# Fitting a minibinder to an acidic, partly greasy patch on acyl carrier protein

This site on an actinomycete acyl carrier protein posed a mixed chemical problem. Phenylalanine, proline, valine and leucine side chains lay among glutamates and an aspartate, so a binder had to cover nonpolar surface beside charges that are costly to remove from water.

Target sequence: MIPARDELIAQLRTMYAQALEFPVEVVTADVDLEAELGLDSLQNTMVLALATDRWRLPSSLGAQEPPTPLTVEAVADRILRSS

Starting minibinder, 94 residues: MRREKIRELLDSMIEVLKIYAPERELRREKEEFFERGDLSEEAVKEVMVKMILAALREIRGRKDELSEEVRRENVEELKEFFREKLEVLEEIKN

The predicted pose of the binder on its target:
Amino acid sequence: MIPARDELIAQLRTMYAQALEFPVEVVTADVDLEAELGLDSLQNTMVLALATDRWRLPSSLGAQEPPTPLTVEAVADRILRSS
Amino acid sequence: MRREKIRELLDSMIEVLKIYAPERELRREKEEFFERGDLSEEAVKEVMVKMILAALREIRGRKDELSEEVRRENVEELKEFFREKLEVLEEIKN
């Protein structure tokens, strides 16, 4: 079951912070994960795979081109749109 | 005083982070923070994050000057530094 937007954002922030090994405070909802924090495509694929499994999302989510800029907000909104 | 302790915290961060980021940019973020007048923990964290992001941007922009290993080490040092400064913030009473 997909949580409400605020909780979804909070969980995604934690997942990305774990993948990047940054304190979660640095991973704000609007930070550019690639340009500012150095997220690479493998790390993003891993986070999207975890999200897909956790919330039973369609596998096509990971096949889409990442949002630009890639932010937690953008990922959250894409997840909510596909539900 | 809480305001004075927050200023000391931010000044201590600038003294370290100016090694990486332009000092003028860091001091501008501090001045704008105090001009807004919101001294909440959340607002202090926001300005602390802005300073860290400025340093990270400079480290990433030096790919031609620094090896990947040195940049990775600098990034790890900034992560630990930020955690330490968050502990200082937690000790500042409202």
């Amino acid at each position: 079951m997909i949580p409400a937007r605020d909780e979804l954002i909070a969980q995604l922030r934690t997942m990305y912070a774990q993948a990047l090994e940054f304190p979660v405070e640095v991973v704000t909802a609007d930070v550019d994960l690639e340009a500012e924090l150095g997220l690479d495509s493998l790390q993003n694929t891993m986070v999207l795979a975890l999200a897909t499994d956790r919330w039973r999302l369609p596998s096509s989510l990971g096949a889409q081109e990442p949002p630009t800029p890639l932010t937690v907000e953008a990922v959250a909104d894409r997840i909510l749109r596909s539900s | 005083m809480r305001r004075e302790k927050i200023r000391e915290l931010l000044d201590s961060m600038i003294e370290v982070l100016k090694i990486y980021a332009p000092e003028r940019e860091l001091r501008r973020e501090k001045e704008e923070f105090f001009e807004r007048g919101d001294l909440s923990e959340e607002a202090v964290k926001e300005v602390m994050v802005k300073m860290i992001l400025a340093a990270l941007r400079e480290i990433r922009g030096r790919k031609d000057e620094l090896s990947e290993e040195v940049r990775r080490e600098n990034v790890e040092e900034l992560k630990e530094f930020f955690r330490e400064k968050l502990e200082v913030l937690e000790e500042i009473k409202n």

All structures and outcomes here were computed, and none was measured.

The starting design, the first parent, presented two helices. From helix 3, binder V49 met target E25 and V26, L53 met V31, L56 met F22, and R60 reached A35 and E36. From helix 4, binder V75, K79, F82, R83 and L86 lay along the target stretch from L20 to V26.

## Variant 1

Swapping V to L at position 75 and K to M at position 79 lowered predicted affinity. In the parent, both helix 4 residues touched target F22, and K79 also hydrogen-bonded to the backbone of target L20 and E21. Methionine's side chain cannot donate those bonds, a plausible cost, but the variant could not be placed reliably and neither swap was tested alone.

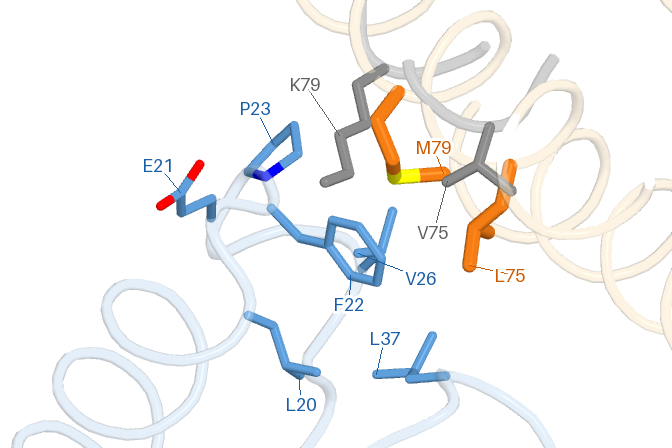
Binder swaps V to L at 75 and K to M at 79, old side chains gray and new ones orange, beside target L20, E21, F22 and P23 in blue. These views use one predicted model apiece and draw its polar contacts as dashes; the text goes by what most predictions agree on, which may be fewer bonds.

## Variant 2

With L to V at position 56, F to W at position 82 and R to E at position 83, the modelled interface deteriorated sharply. Binder L56 had rested on target F22, F82 on P23, E25 and V26, and R83 on P23. No dependable arrangement emerged. Altered bulk could have spoiled the fit, or the acidic surface could have repelled the new glutamate.

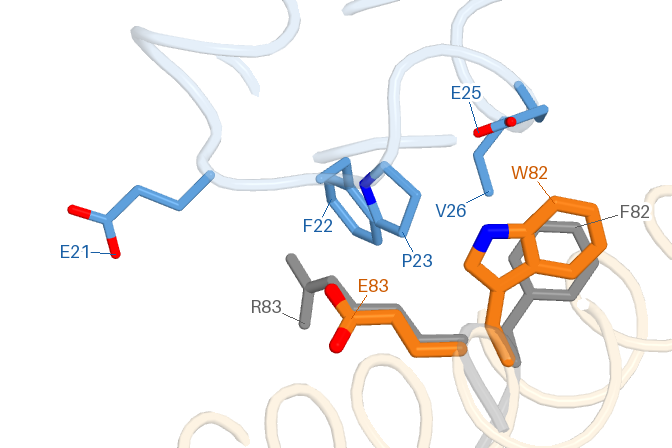
F to W at 82 and R to E at 83, overlaid on the parent's pose, near target P23, E25 and V26.

## Variant 3

A single swap, F to I at position 82, was predicted to boost binding greatly. Isoleucine kept target P23 and V26 but gave up E25. Binder K45 now reached target E25 and binder L86 gained P23, while K79 lost its P23 contact and its bond to E21. The smaller side chain may have let the helices settle more comfortably. This became the parent.

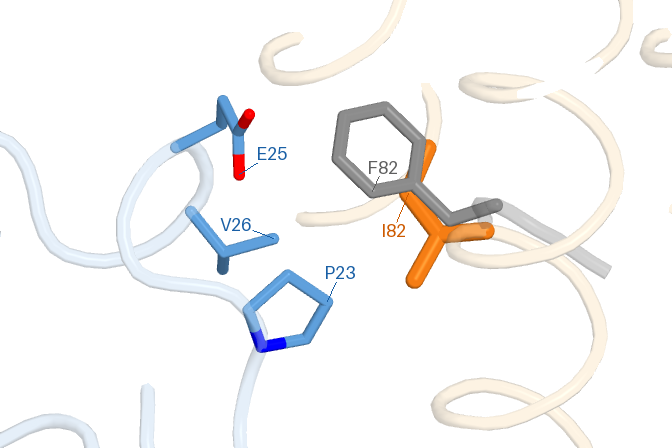
F to I at 82, with target P23, E25 and V26.

## Variant 4

After K to W at position 79 and R to Y at position 83, predicted affinity fell steeply. Binder K79 and R83 had hydrogen-bonded to the backbone of target L20 and E21, respectively. The variant had no trustworthy pose, but stiff rings were probably poor substitutes for flexible, positive donors here.

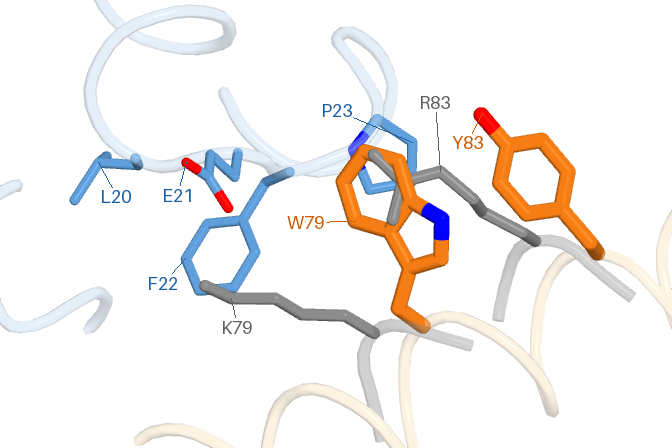
K to W at 79 and R to Y at 83, with target L20 through P23.

## Variant 5

Changing V to F at position 49 was predicted to diminish binding severely. This helix 3 valine had sat against target E25 and V26. The ring may have needed more room than was available, although the complex was too uncertain to show a clash.

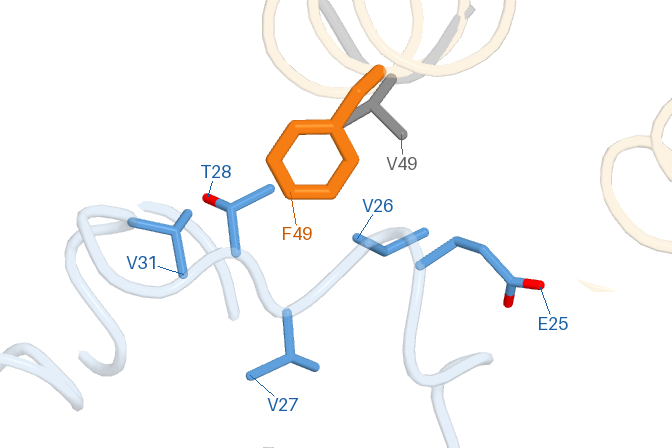
V to F at 49, superimposed on the parent's pose, near target E25, V26 and T28.

## Variant 6

The swaps were K to E at position 5, A to V at position 21 and R to F at position 60, and the modelled interface improved. Binder positions 5 and 21 had no lasting target contact before or after. At 60, a hydrogen bond to the backbone of target L37 gave way to a ring lying against E36, L37 and G38. That packing was a plausible contributor, though this variant did not isolate it. All three swaps passed into the new parent.

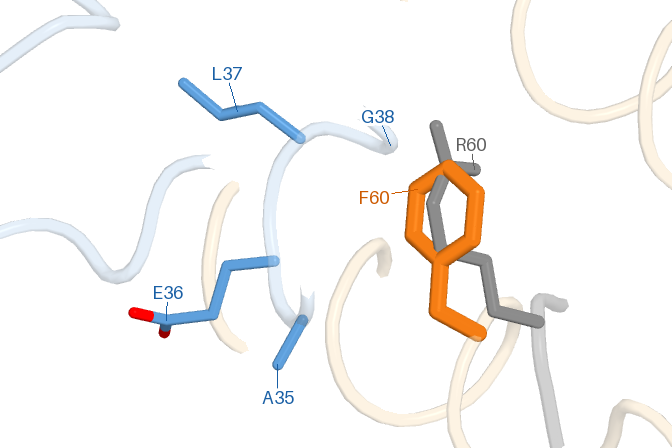
R to F at 60, with target A35 through G38.

## Variant 7

Pairing L to I at position 53 with R to K at position 57 left predicted affinity essentially unchanged. Binder I53 kept target V31 and added E36, while K57 touched E36 without arginine's salt bridge. A gain may have offset a loss, or both may have mattered little. The parent was retained.

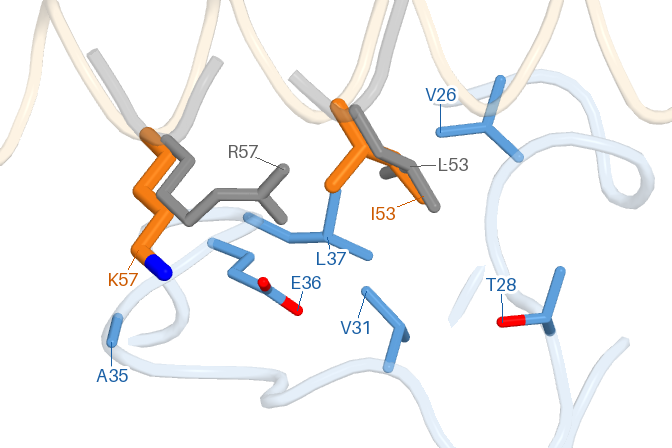
L to I at 53 and R to K at 57, near target V31 and E36.

## Variant 8

With V to L at position 47 and I to F at position 52, predicted affinity rose. Neither original residue had steadily touched the target, and L47 did not either. Binder F52, however, reached target F22 and V26, suggesting that the ring covered nonpolar surface beyond isoleucine's reach. Binder R57 also gained packing against target E36, while V49 lost E25. Both swaps were carried forward.

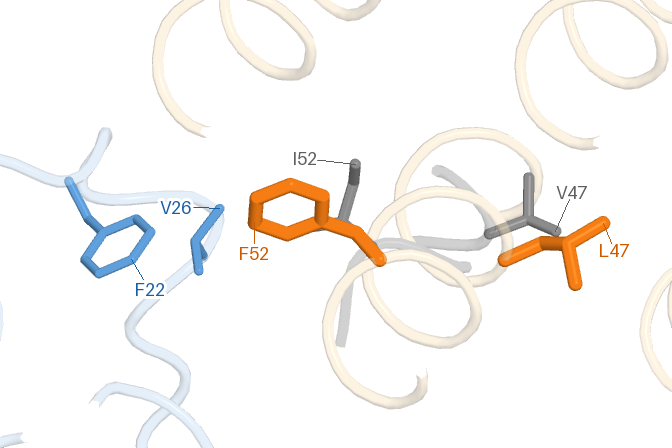
V to L at 47 and I to F at 52, with target F22 and V26.

## Variant 9

Two reversions, F to R at position 60 and I to F at position 82, made the modelled interface deteriorate markedly. Binder R60 exchanged the ring's packing for hydrogen bonds to the backbone of target E36 and L37. F82 still touched target P23 and V26, but binder K45 lost E25. Either swap could have contributed.

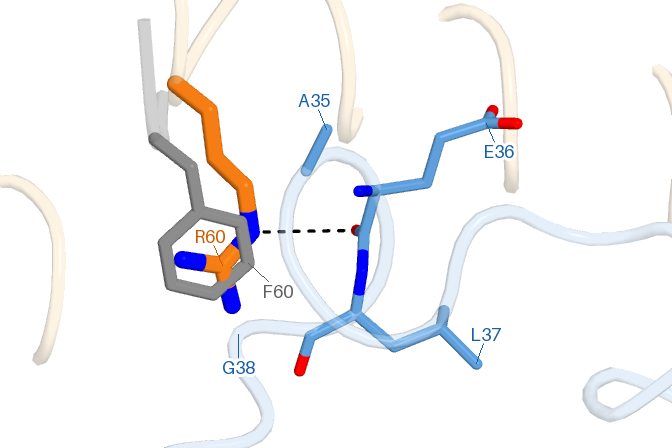
F to R at 60, beside target A35, E36, L37 and G38.

## Variant 10

On its own, F to R at position 60 caused a large fall in predicted affinity. Arginine again bonded to the backbone of target E36 and L37. Binder K45 even gained a salt bridge to target E25, although I82 lost V26. The added polar contacts apparently could not replace the ring's packing, perhaps because exposed hydrogen bonds compete with water.

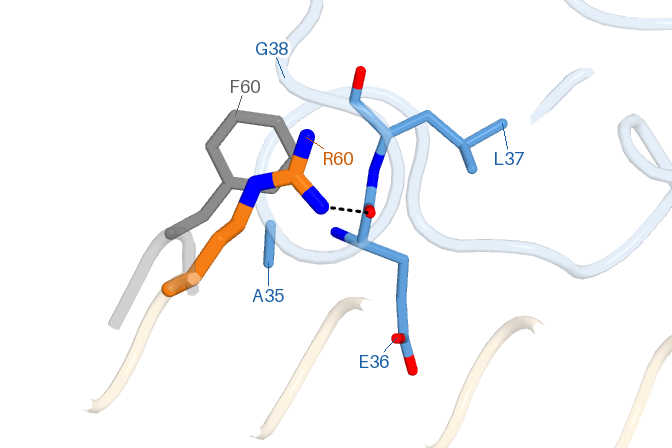
F to R at 60, with target E36, L37 and G38.

## Variant 11

Swapping F to W at position 52 and L to V at position 86 was predicted to diminish binding greatly. Binder F52 had covered target F22 and V26, and L86 had met P23 and E25. Without a reliable pose, an oversized ring and a shortened side chain both remained possible causes.

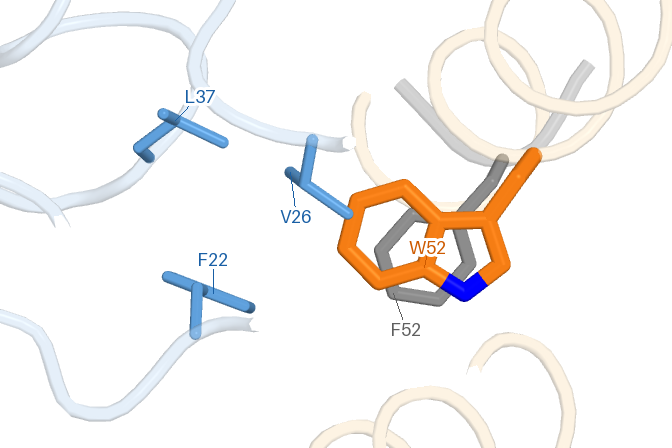
F to W at 52, with target F22, V26 and L37.

## Variant 12

This variant combined F to W at position 60, K to Y at position 79 and L to F at position 86, and predicted affinity fell sharply. It could not be positioned with certainty. Larger rings may have disturbed the parent's packing on target E36 through G38 and on P23 and E25, and the lysine that bonded to target L20 was gone.

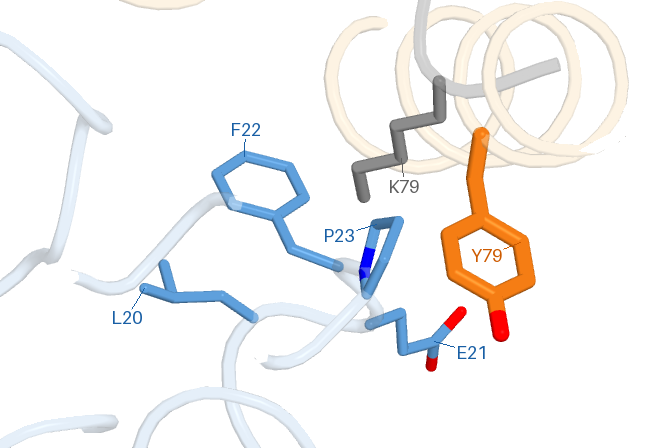
K to Y at 79, with target L20 through P23.

## Variant 13

With L to K at position 53, F to W at position 60 and K to M at position 79, the modelled interface deteriorated badly. A charge replaced the leucine on target V31, the ring on L37 grew, and the donor to L20 disappeared. The pose was too doubtful to separate these effects.

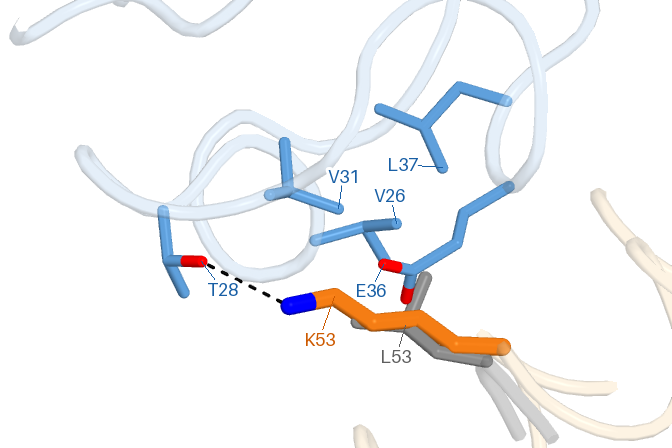
L to K at 53, near target V31, E36 and L37.

## Variant 14

The lone swap L to N at position 53 lowered predicted affinity greatly. Leucine had nestled against target V31 and E36, whereas asparagine only grazed V26, V31, E36 and L37. Since isoleucine had been tolerated, this position seemed to need nonpolar bulk.

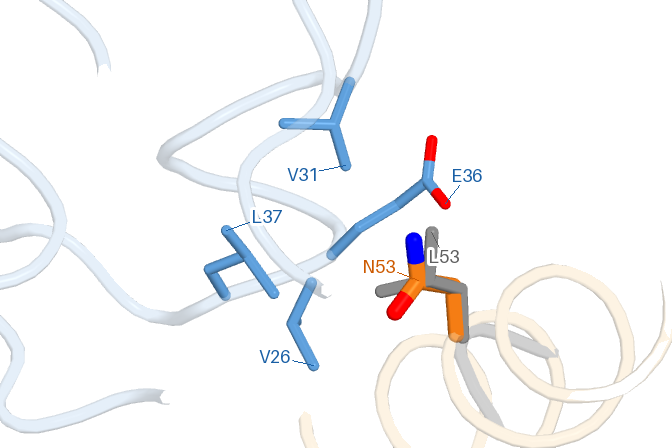
L to N at 53, with target V26, V31, E36 and L37.

## Variant 15

Together, L to K at position 53, R to V at position 57 and F to V at position 60 were predicted to diminish binding severely. They removed the leucine on target V31, the arginine paired with E36 and the ring over E36 through G38. No credible pose remained to show which loss mattered most.

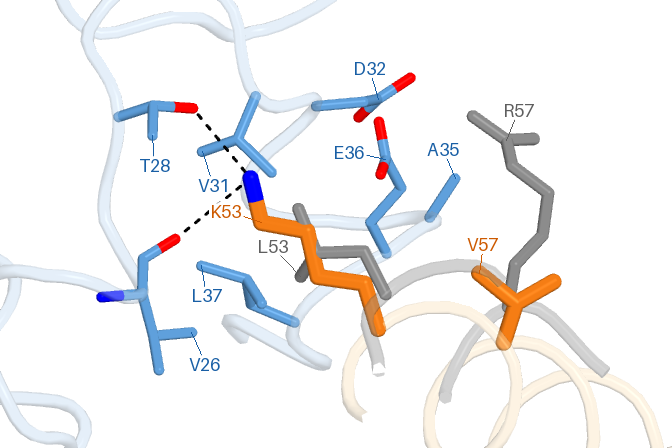
L to K at 53 and R to V at 57, near target V31, D32 and E36.

## Variant 16

Following L to K at position 56, R to Q at position 57 and F to I at position 60, predicted affinity fell far below the parent's. Binder L56 had lain on target F22, a likely poor neighbour for a buried charge. Glutamine could not keep the salt bridge to target E36, and isoleucine lacked the flat face that had covered L37 and G38. Placement was uncertain, so these explanations remained inferences.

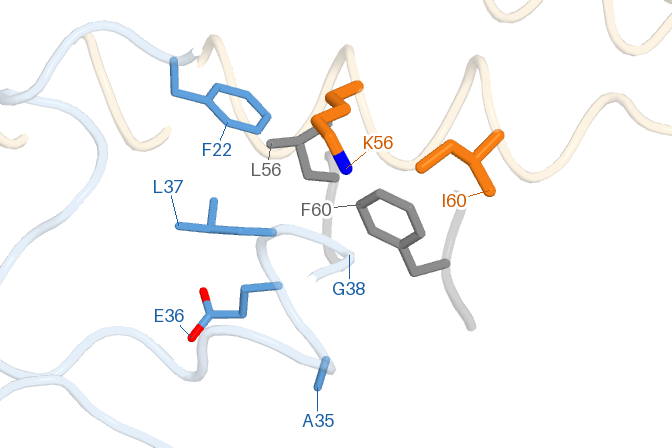
L to K at 56 and F to I at 60, near target F22, E36, L37 and G38.

## The best design and what the target favored

Variant 8 was best overall, with predicted affinity far above the start. It carried E5, V21, L47, F52, F60 and I82.

Final sequence: MRREEIRELLDSMIEVLKIYVPERELRREKEEFFERGDLSEEAVKELMVKMFLAALREIFGRKDELSEEVRRENVEELKEFIREKLEVLEEIKN

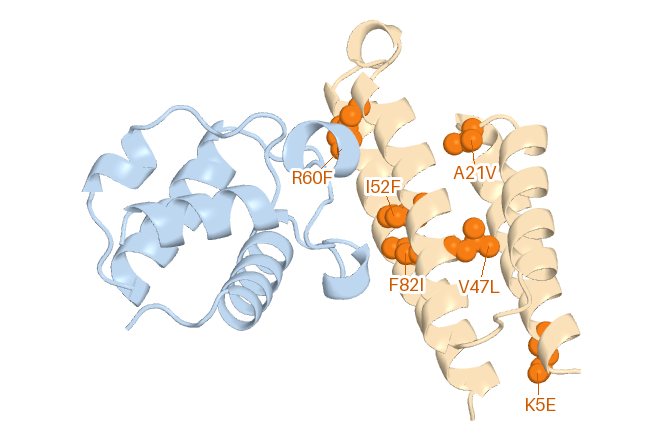
The whole final complex, target pale blue and binder pale orange, with side chains that differ from the start as orange spheres.

Its confidently modelled interface had a nonpolar centre. The predictions favored binder F52 and L56 on target F22, leucine or isoleucine at 53 on V31, compact V49 and I82 on V26, and L86 on P23. Phenylalanine was preferred to arginine at 60, over target E36 through G38.

Around that centre, binder K45 lay against target E25, R57 paired with E36, and K79 bonded to the backbone of L20. Every variant replacing K79 fared worse, though always alongside other swaps. Binder E76 remained near target E21, a possible repulsion that went untested.

The predictions argued against phenylalanine at 49 or 82, polar residues at 53, and trading the ring at 60 for a positive charge, despite the target's acidity. They favored closely fitted hydrophobic side chains, with flexible basic residues at the rim.